An arginine on a helix of the target, the phosphotransferase system protein HPr, stood out as a positive charge beside a largely nonpolar patch. The binder modelled against this site was a 119-residue nanobody. Structures and outcomes alike were computed rather than measured, with effects on binding inferred from how each modelled interface was rated.

Target sequence: MLERELIVSNRLGLHARATAKLVQTLSSFRANATLAAKGREVNAKSIMGVMLLAAGQGTSVMVRLDGEDEAEALQALVDLFERRFDEDS

Starting nanobody: QVQLVESGGGMVQPGGSLRLSCAASGFSFSWALYSWVRRAPGKGPEWVSYIDDEDDNILYADSVKGRFTISRDNAKNTLYLQMNSLKPEDTALYYCARLLDDAGQVFYWGQGTQVTVSS

In silico complex, binder last:
């Protein structure tokens, strides 16, 4: 099991399209995935769950990954956050 | 007024198929983002599927991949969920949801349509 703090840095935060990219990234991995922020913990492979975090720009989220491919899943997720979900406005 | 009306639910045996419809009005259907969500008896909501306005962004929950297909018909302002190889575990009240693509995280929901899979 891996844990990592990530910062939401894109302007709109985890709005629907960014959330879809997050879920799409994680869906190619077998690891269980959760995100936690603002006192909530949600299934990171659920679009509805992740949107309910209401994680805006600057929000720190804790990712928890547990499975045989957890390291690869973490790297893919870190890369997505570092690209700001491919959004720059 | 934004309105979403689900239909097409019913009772079906395991292995059967159903097609759910979601008729939408009160907004521009073609530019909206949609999900199907279900609520099984005694459980919280479970996200099922997602489609956006760019036809190549379709997602499914692991529990339904390969069995369910989401689609939209912009001419009819209608969202669909084709459900094949149905299992008793798919028994739930199925909702279509319109997602707002802004920081507000707002959902609009229909009243739901019941799907019951049993012998």
């Amino acid at each position: 099991m891996l844990e990592r703090e990530l910062i939401v840095s894109n302007r709109l935060g985890l709005h629907a399209r960014a959330t879809a990219k997050l879920v799409q990234t994680l869906s190619s991995f077998r690891a269980n995935a959760t995100l936690a922020a603002k006192g909530r913990e949600v299934n990171a492979k659920s679009i509805m769950g992740v949107m309910l975090l209401a994680a805006g720009q600057g929000t720190s989220v804790m990712v928890r990954l547990d499975g045989e491919d957890e390291a690869e899943a973490l790297q893919a997720l870190v890369d997505l956050f570092e690209r700001r979900f491919d959004e720059d406005s | 007024q934004v309105q979403l009306v689900e239909s097409g639910g019913g009772m079906v045996q395991p292995g059967g198929s159903l097609r759910l419809s979601c008729a939408a009005s009160g907004f521009s259907f073609s530019w909206a983002l949609y999900s199907w969500v279900r609520r099984a008896p005694g459980k919280g909501p479970e996200w099922v599927s997602y489609i956006d306005d760019e036809d190549d962004n379709i997602l499914y929950a692991d529990s339904v991949k390969g069995r369910f297909t989401i689609s939209r018909d912009n001419a009819k302002n209608t969202l669909y969920l084709q459900m094949n190889s149905l299992k008793p575990e798919d028994t739930a009240l199925y909702y279509c949801a319109r997602l707002l693509d802004d920081a507000g995280q707002v959902f609009y929901w229909g009243q739901g349509t019941q799907v019951t899979v049993s012998s």

Numbering runs sequentially along each chain, not by an antibody scheme. The arginine, target R17, lay against binder L33 and formed salt bridges with binder D52, D53 and D101. Nearby, binder L99 covered target A16, while binder Y50 and L59 met around target A20. Target M48 nestled among the nanobody's V37, P45, F107 and W109. Each step made substitutions in the parent sequence, meaning the best nanobody up to that point.

## Step 1: CDR1 and CDR3

L33->D and Q105->N together made predicted binding much weaker. L33 had rested against target R17, and Q105 against target M51 and A54. Aspartate might seem a natural partner for arginine, but the variant could not be placed reliably on the target, and the pairing left the cause unresolved.

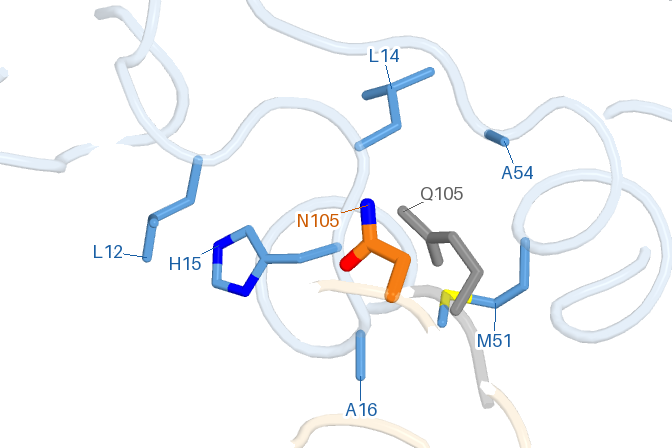
Q105->N, with the old side chain in gray, the new one in orange, and target residues including L14, M51 and A54 in blue. Each close-up shows one of several predicted models, with close polar atoms joined by dashes; the discussion ignores those that don't recur across predictions.

## Step 2: CDR2 and CDR3

With Y50->P and A103->S, predicted binding was far weaker, and no dependable binding mode emerged. Y50 had covered target A20 and I47, whereas A103 only grazed target L12. Proline was the likelier culprit, since it removed the aromatic ring and could have distorted the backbone.

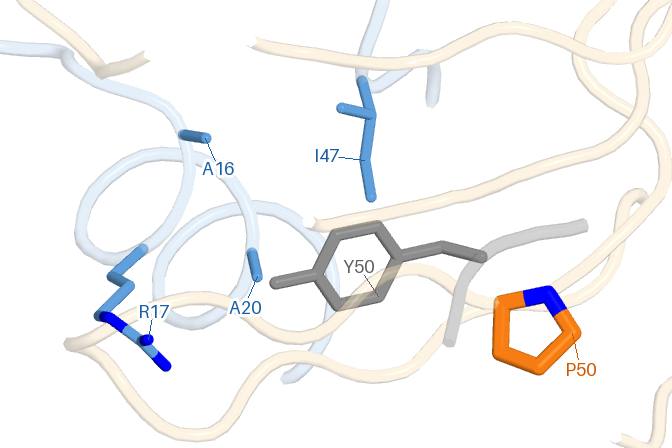
Y50->P, with the variant laid onto the parent's pose, near target A16, R17, A20 and I47.

## Step 3: Position 105

Q105->N alone weakened predicted binding sharply. Glutamine had reached target M51 and A54, and with an amide one methylene shorter, the nanobody's placement became uncertain. This substitution could therefore have accounted for step 1 without any harm from L33->D.

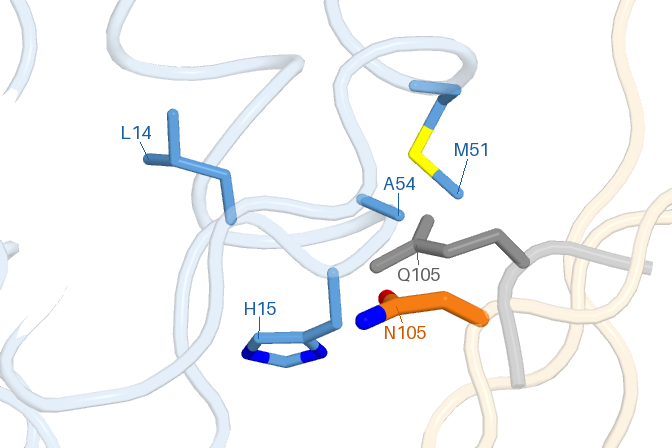
Q105->N beside target L14, H15, M51 and A54.

## Step 4: Positions 53 and 100

D53->Q with L100->M left predicted binding about the same. Q53 gave up the salt bridge to target R17, and M100, like the leucine, only brushed target A16 and M51. Binder W47 and L99 gained contact with target M48, so the bridge was either dispensable or compensated for. Neither substitution was kept.

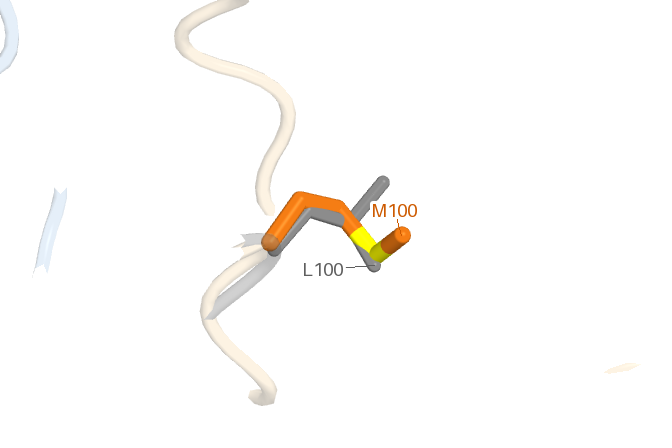
L100->M, with no target residue close enough to draw.

## Step 5: Position 100

L100->G made little difference to predicted binding and was set aside. Glycine skimmed target A16 and M51 as leucine had, suggesting that the side chain contributed little. Target R17 lost its salt bridge with binder D52 and its backbone hydrogen bond with binder D101, while binder L33 picked up target A16.

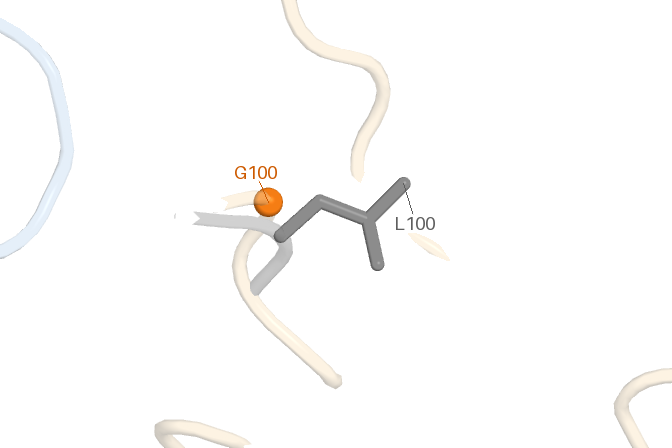
L100->G, with no target residue within drawing range.

## Step 6: Position 57

N57->I gave much stronger predicted binding. Asparagine had made no lasting contact, but isoleucine lay against A20 and Q24 on the target helix. Its branched hydrocarbon probably suited the alanine methyl and the glutamine's aliphatic stem. Binder L59 also gained target I47, while binder W47 lost target V23. This variant became the parent sequence.

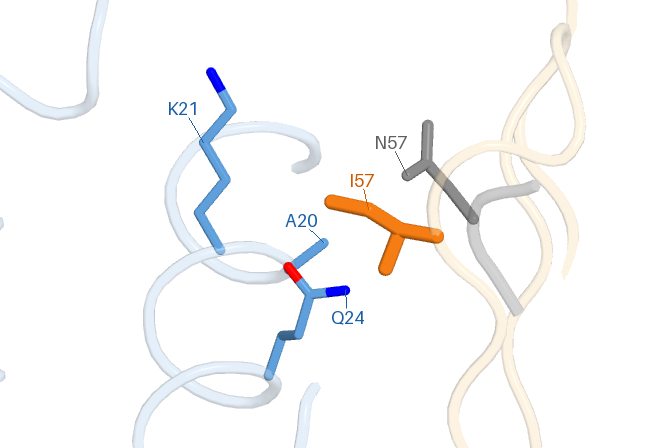
N57->I beside target A20, K21 and Q24.

## Step 7: Within CDR2

Predicted binding became far weaker with Y50->L and D56->N. Leucine held on to target I47 but lost target A20, and N56 made only a glancing approach to target Q24 where aspartate had no stable partner. New contacts from binder L33 and W47, to target A16 and M48 respectively, did not make up the difference. As in step 2, the tyrosine's reach seemed to matter, though neither step isolated it.

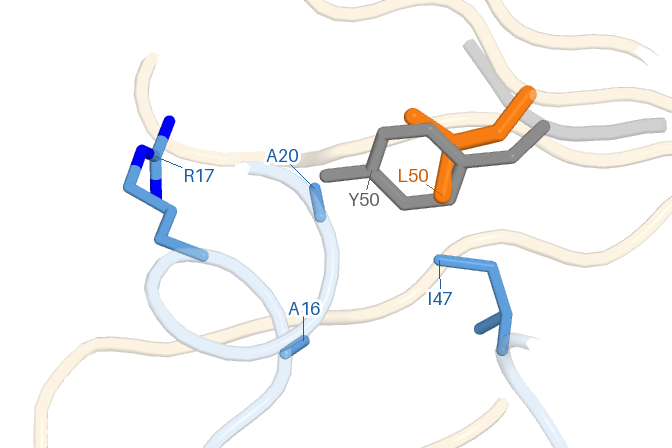
Y50->L near target A16, R17, A20 and I47.

## Step 8: Two aspartates

Combining D53->W with D101->E greatly weakened predicted binding. Both new side chains lay against target R17, and E101 preserved the hydrogen bonds to target H15 and the R17 backbone, but neither position retained its salt bridge. Since losing the D53 bridge had been tolerated in step 4, suspicion fell on the longer acid at 101, the tryptophan's bulk or the combined loss of charge pairing.

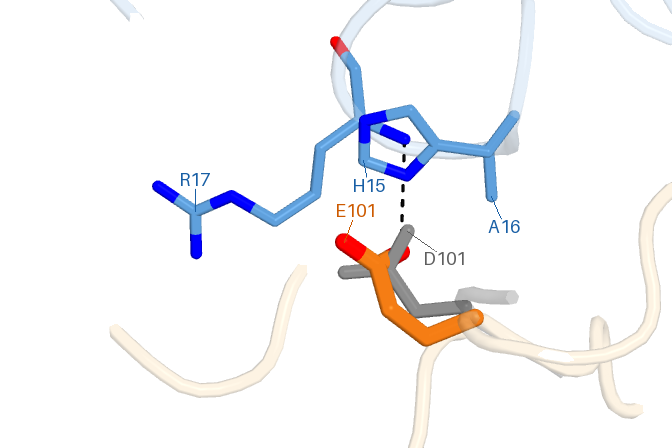
D101->E beside target H15, A16 and R17.

## Step 9: Two leucines

L59->F and L99->F produced much weaker predicted binding. In the parent sequence, L59 fitted among target A20, V23, Q24 and I47, and L99 against target A16 and M51. Rigid rings may have been too large for one or both spaces, but the modelled complex was too uncertain to show this.

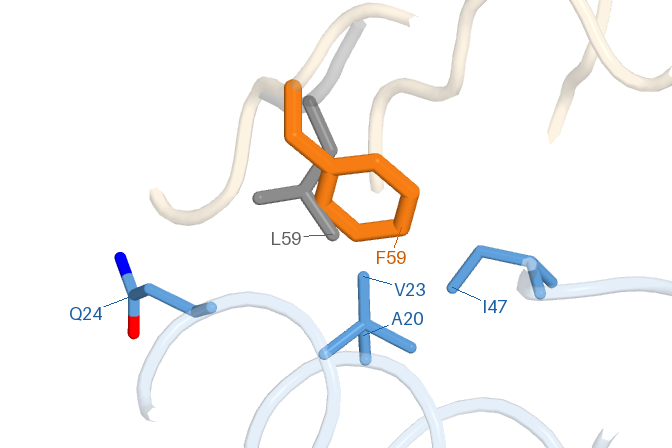
L59->F, with the variant superimposed on the parent's pose, near target A20, V23, Q24 and I47.

## Step 10: Within CDR3

After L100->V and G104->D, predicted binding was essentially unchanged. L100 had lightly touched target A16 and M51, and G104 target M51. Neither replacement made a persistent contact, consistent with both positions lying at the fringe of the interface. The parent sequence stood.

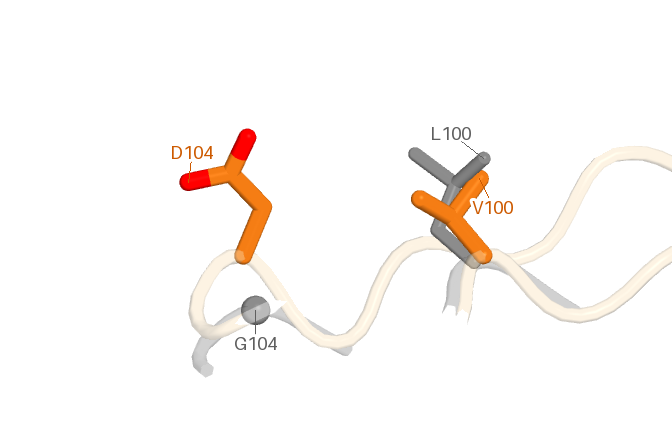
L100->V and G104->D, with no target residue near enough to show.

## Step 11: Positions 34 and 105

Y34->L with Q105->N strengthened predicted binding, and both entered the parent sequence. Q105 had been leaning on target A54, whereas N105 lay against target M51 and hydrogen-bonded to the backbones of target L14 and M51. Position 34 made no sustained target contact before or after, and binder I57 lost target A20.

The shorter amide appeared well placed to reach the target's main chain, yet the same substitution had done badly in steps 1 and 3. Its effect seemingly depended on context, perhaps on L34, the previously acquired I57 or both.

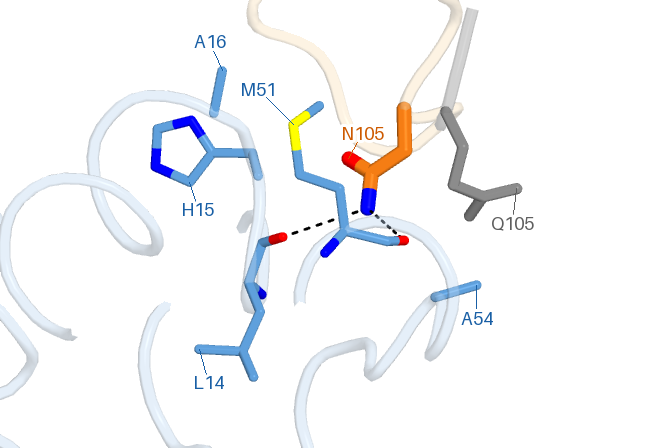
Q105->N among target L14, H15, A16, M51 and A54.

## Step 12: Position 33

L33->G left predicted binding far weaker, with no trustworthy arrangement of the complex. Leucine had offered a nonpolar surface to target R17, whose long stem is itself hydrocarbon. Glycine removed that support and may also have loosened CDR1.

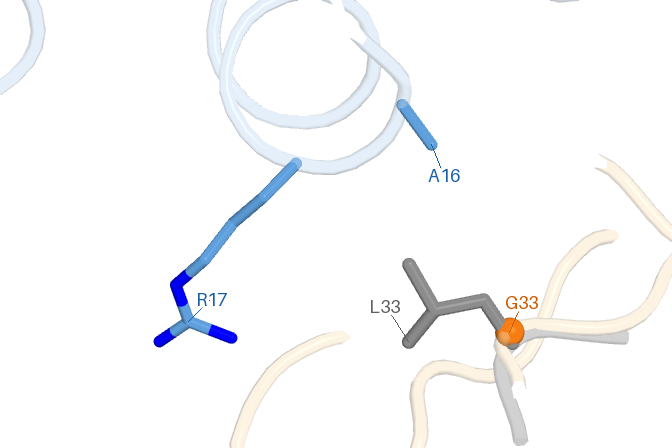
L33->G beside target A16 and R17.

## Step 13: Position 103

A103->E had no appreciable effect on predicted binding and was not retained. Glutamate settled against target L12, which alanine had scarcely reached. Laying a charged side chain on a nonpolar loop residue apparently offered little net benefit.

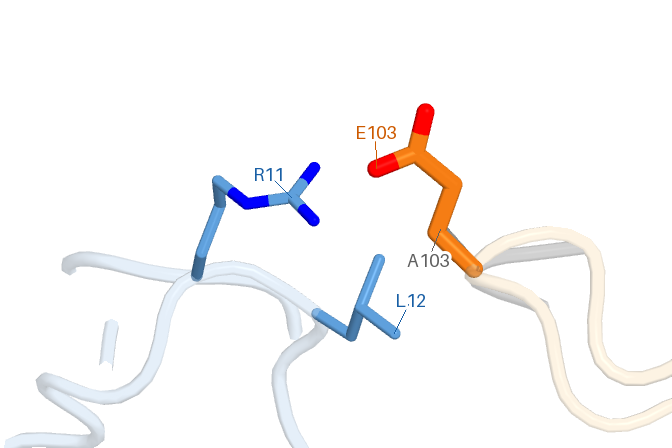
A103->E near target R11 and L12.

## Step 14: CDR1 and CDR2

W31->D and D55->E yielded stronger predicted binding, and both were carried forward. Position 31 remained at the very edge of target R17, and position 55 still had no regular partner, so the contacts did not explain the gain. Extra negative charge near the arginine was one possibility, but neither substitution was tested alone.

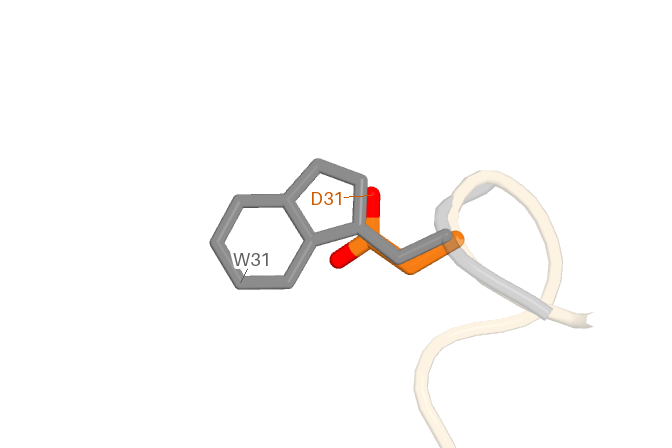
W31->D, with no target residue close enough to appear.

## Step 15: Position 99

With L99->N, predicted binding was weaker. Leucine's packing against target A16 and M51 dwindled to a light touch, and binder N105 lost its hydrogen bond to the target L14 backbone. A polar amide was presumably a poor match for the alanine and methionine side chains.

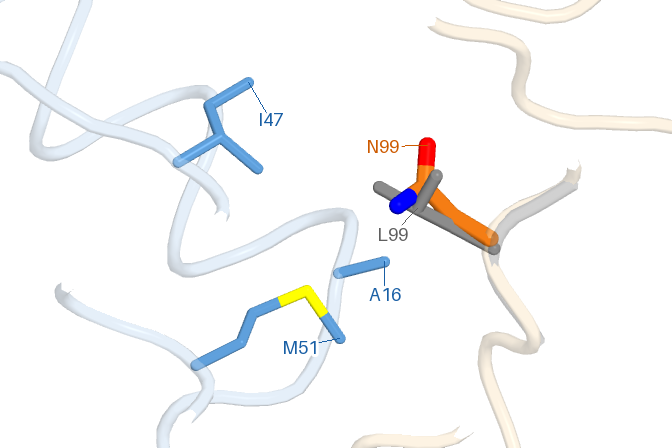
L99->N near target A16, I47 and M51.

## Step 16: Positions 31 and 100

D31->N plus L100->Y held predicted binding roughly level, so the parent sequence stayed. As before, position 31 only grazed target R17, and position 100 target A16 and M51. Tolerance of a neutral residue at 31 cast doubt on charge as the explanation for step 14.

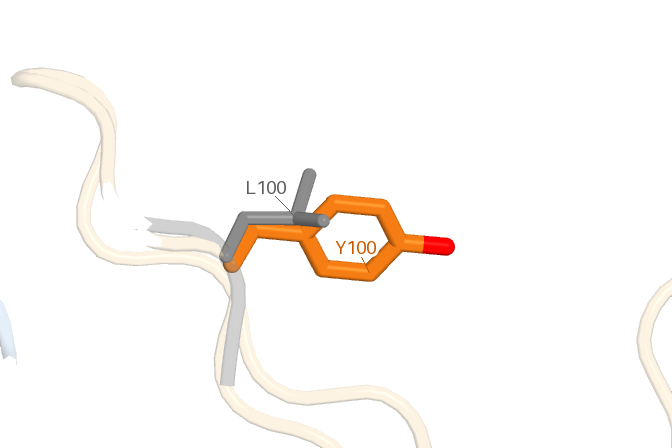
L100->Y, with no target residue in drawing range.

## The best design and what the target favored

The highest-ranked variant came from step 14 and carried W31->D, Y34->L, D55->E, N57->I and Q105->N. Its predicted binding was much stronger than the start's, and its interface was modelled with confidence, with binder I57 again touching target A20.

Final nanobody: QVQLVESGGGMVQPGGSLRLSCAASGFSFSDALLSWVRRAPGKGPEWVSYIDDEEDIILYADSVKGRFTISRDNAKNTLYLQMNSLKPEDTALYYCARLLDDAGNVFYWGQGTQVTVSS

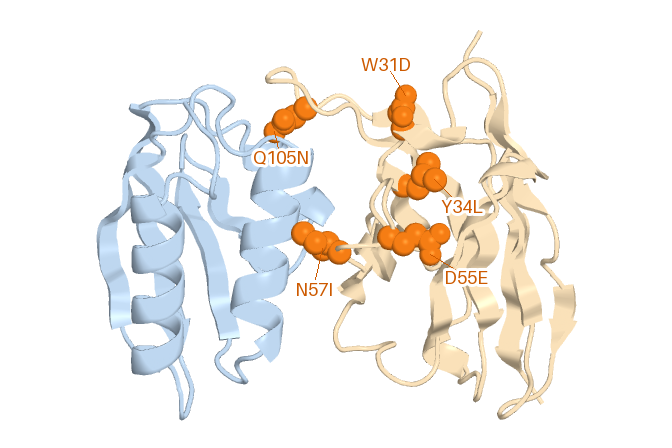
The whole final complex, with the target pale blue, the binder pale orange and the side chains that differ from the start as orange spheres.

Around target R17, the predictions favored nonpolar support from binder L33 together with an aspartate at 101, which paired with the charge and hydrogen-bonded to target H15 and the backbone of target A16 and R17. Binder D53 added a salt bridge that appeared less essential.

Across target A20, V23, Q24 and I47, they favored aromatic Y50 alongside aliphatic I57 and L59 on the binder, with I57 the clearest individual gain. Target A16 and M51 were suited by a leucine at 99. An asparagine at 105 could reach the target backbone, but was favored only in the company of L34 and I57. The binder's nonpolar V37, P45, F107 and W109 surrounded target M48, and its W47 covered target V23, S46 and I47, though none of these was varied.

Binder positions 100, 103 and 104 accepted some changes without predicted benefit. The models argued against stripping the side chain from 33 or making 99 polar. On the less direct evidence of paired substitutions, they also disfavored replacing Y50, enlarging both L59 and L99 to phenylalanine, and combining a bulky residue at 53 with a longer acid at 101.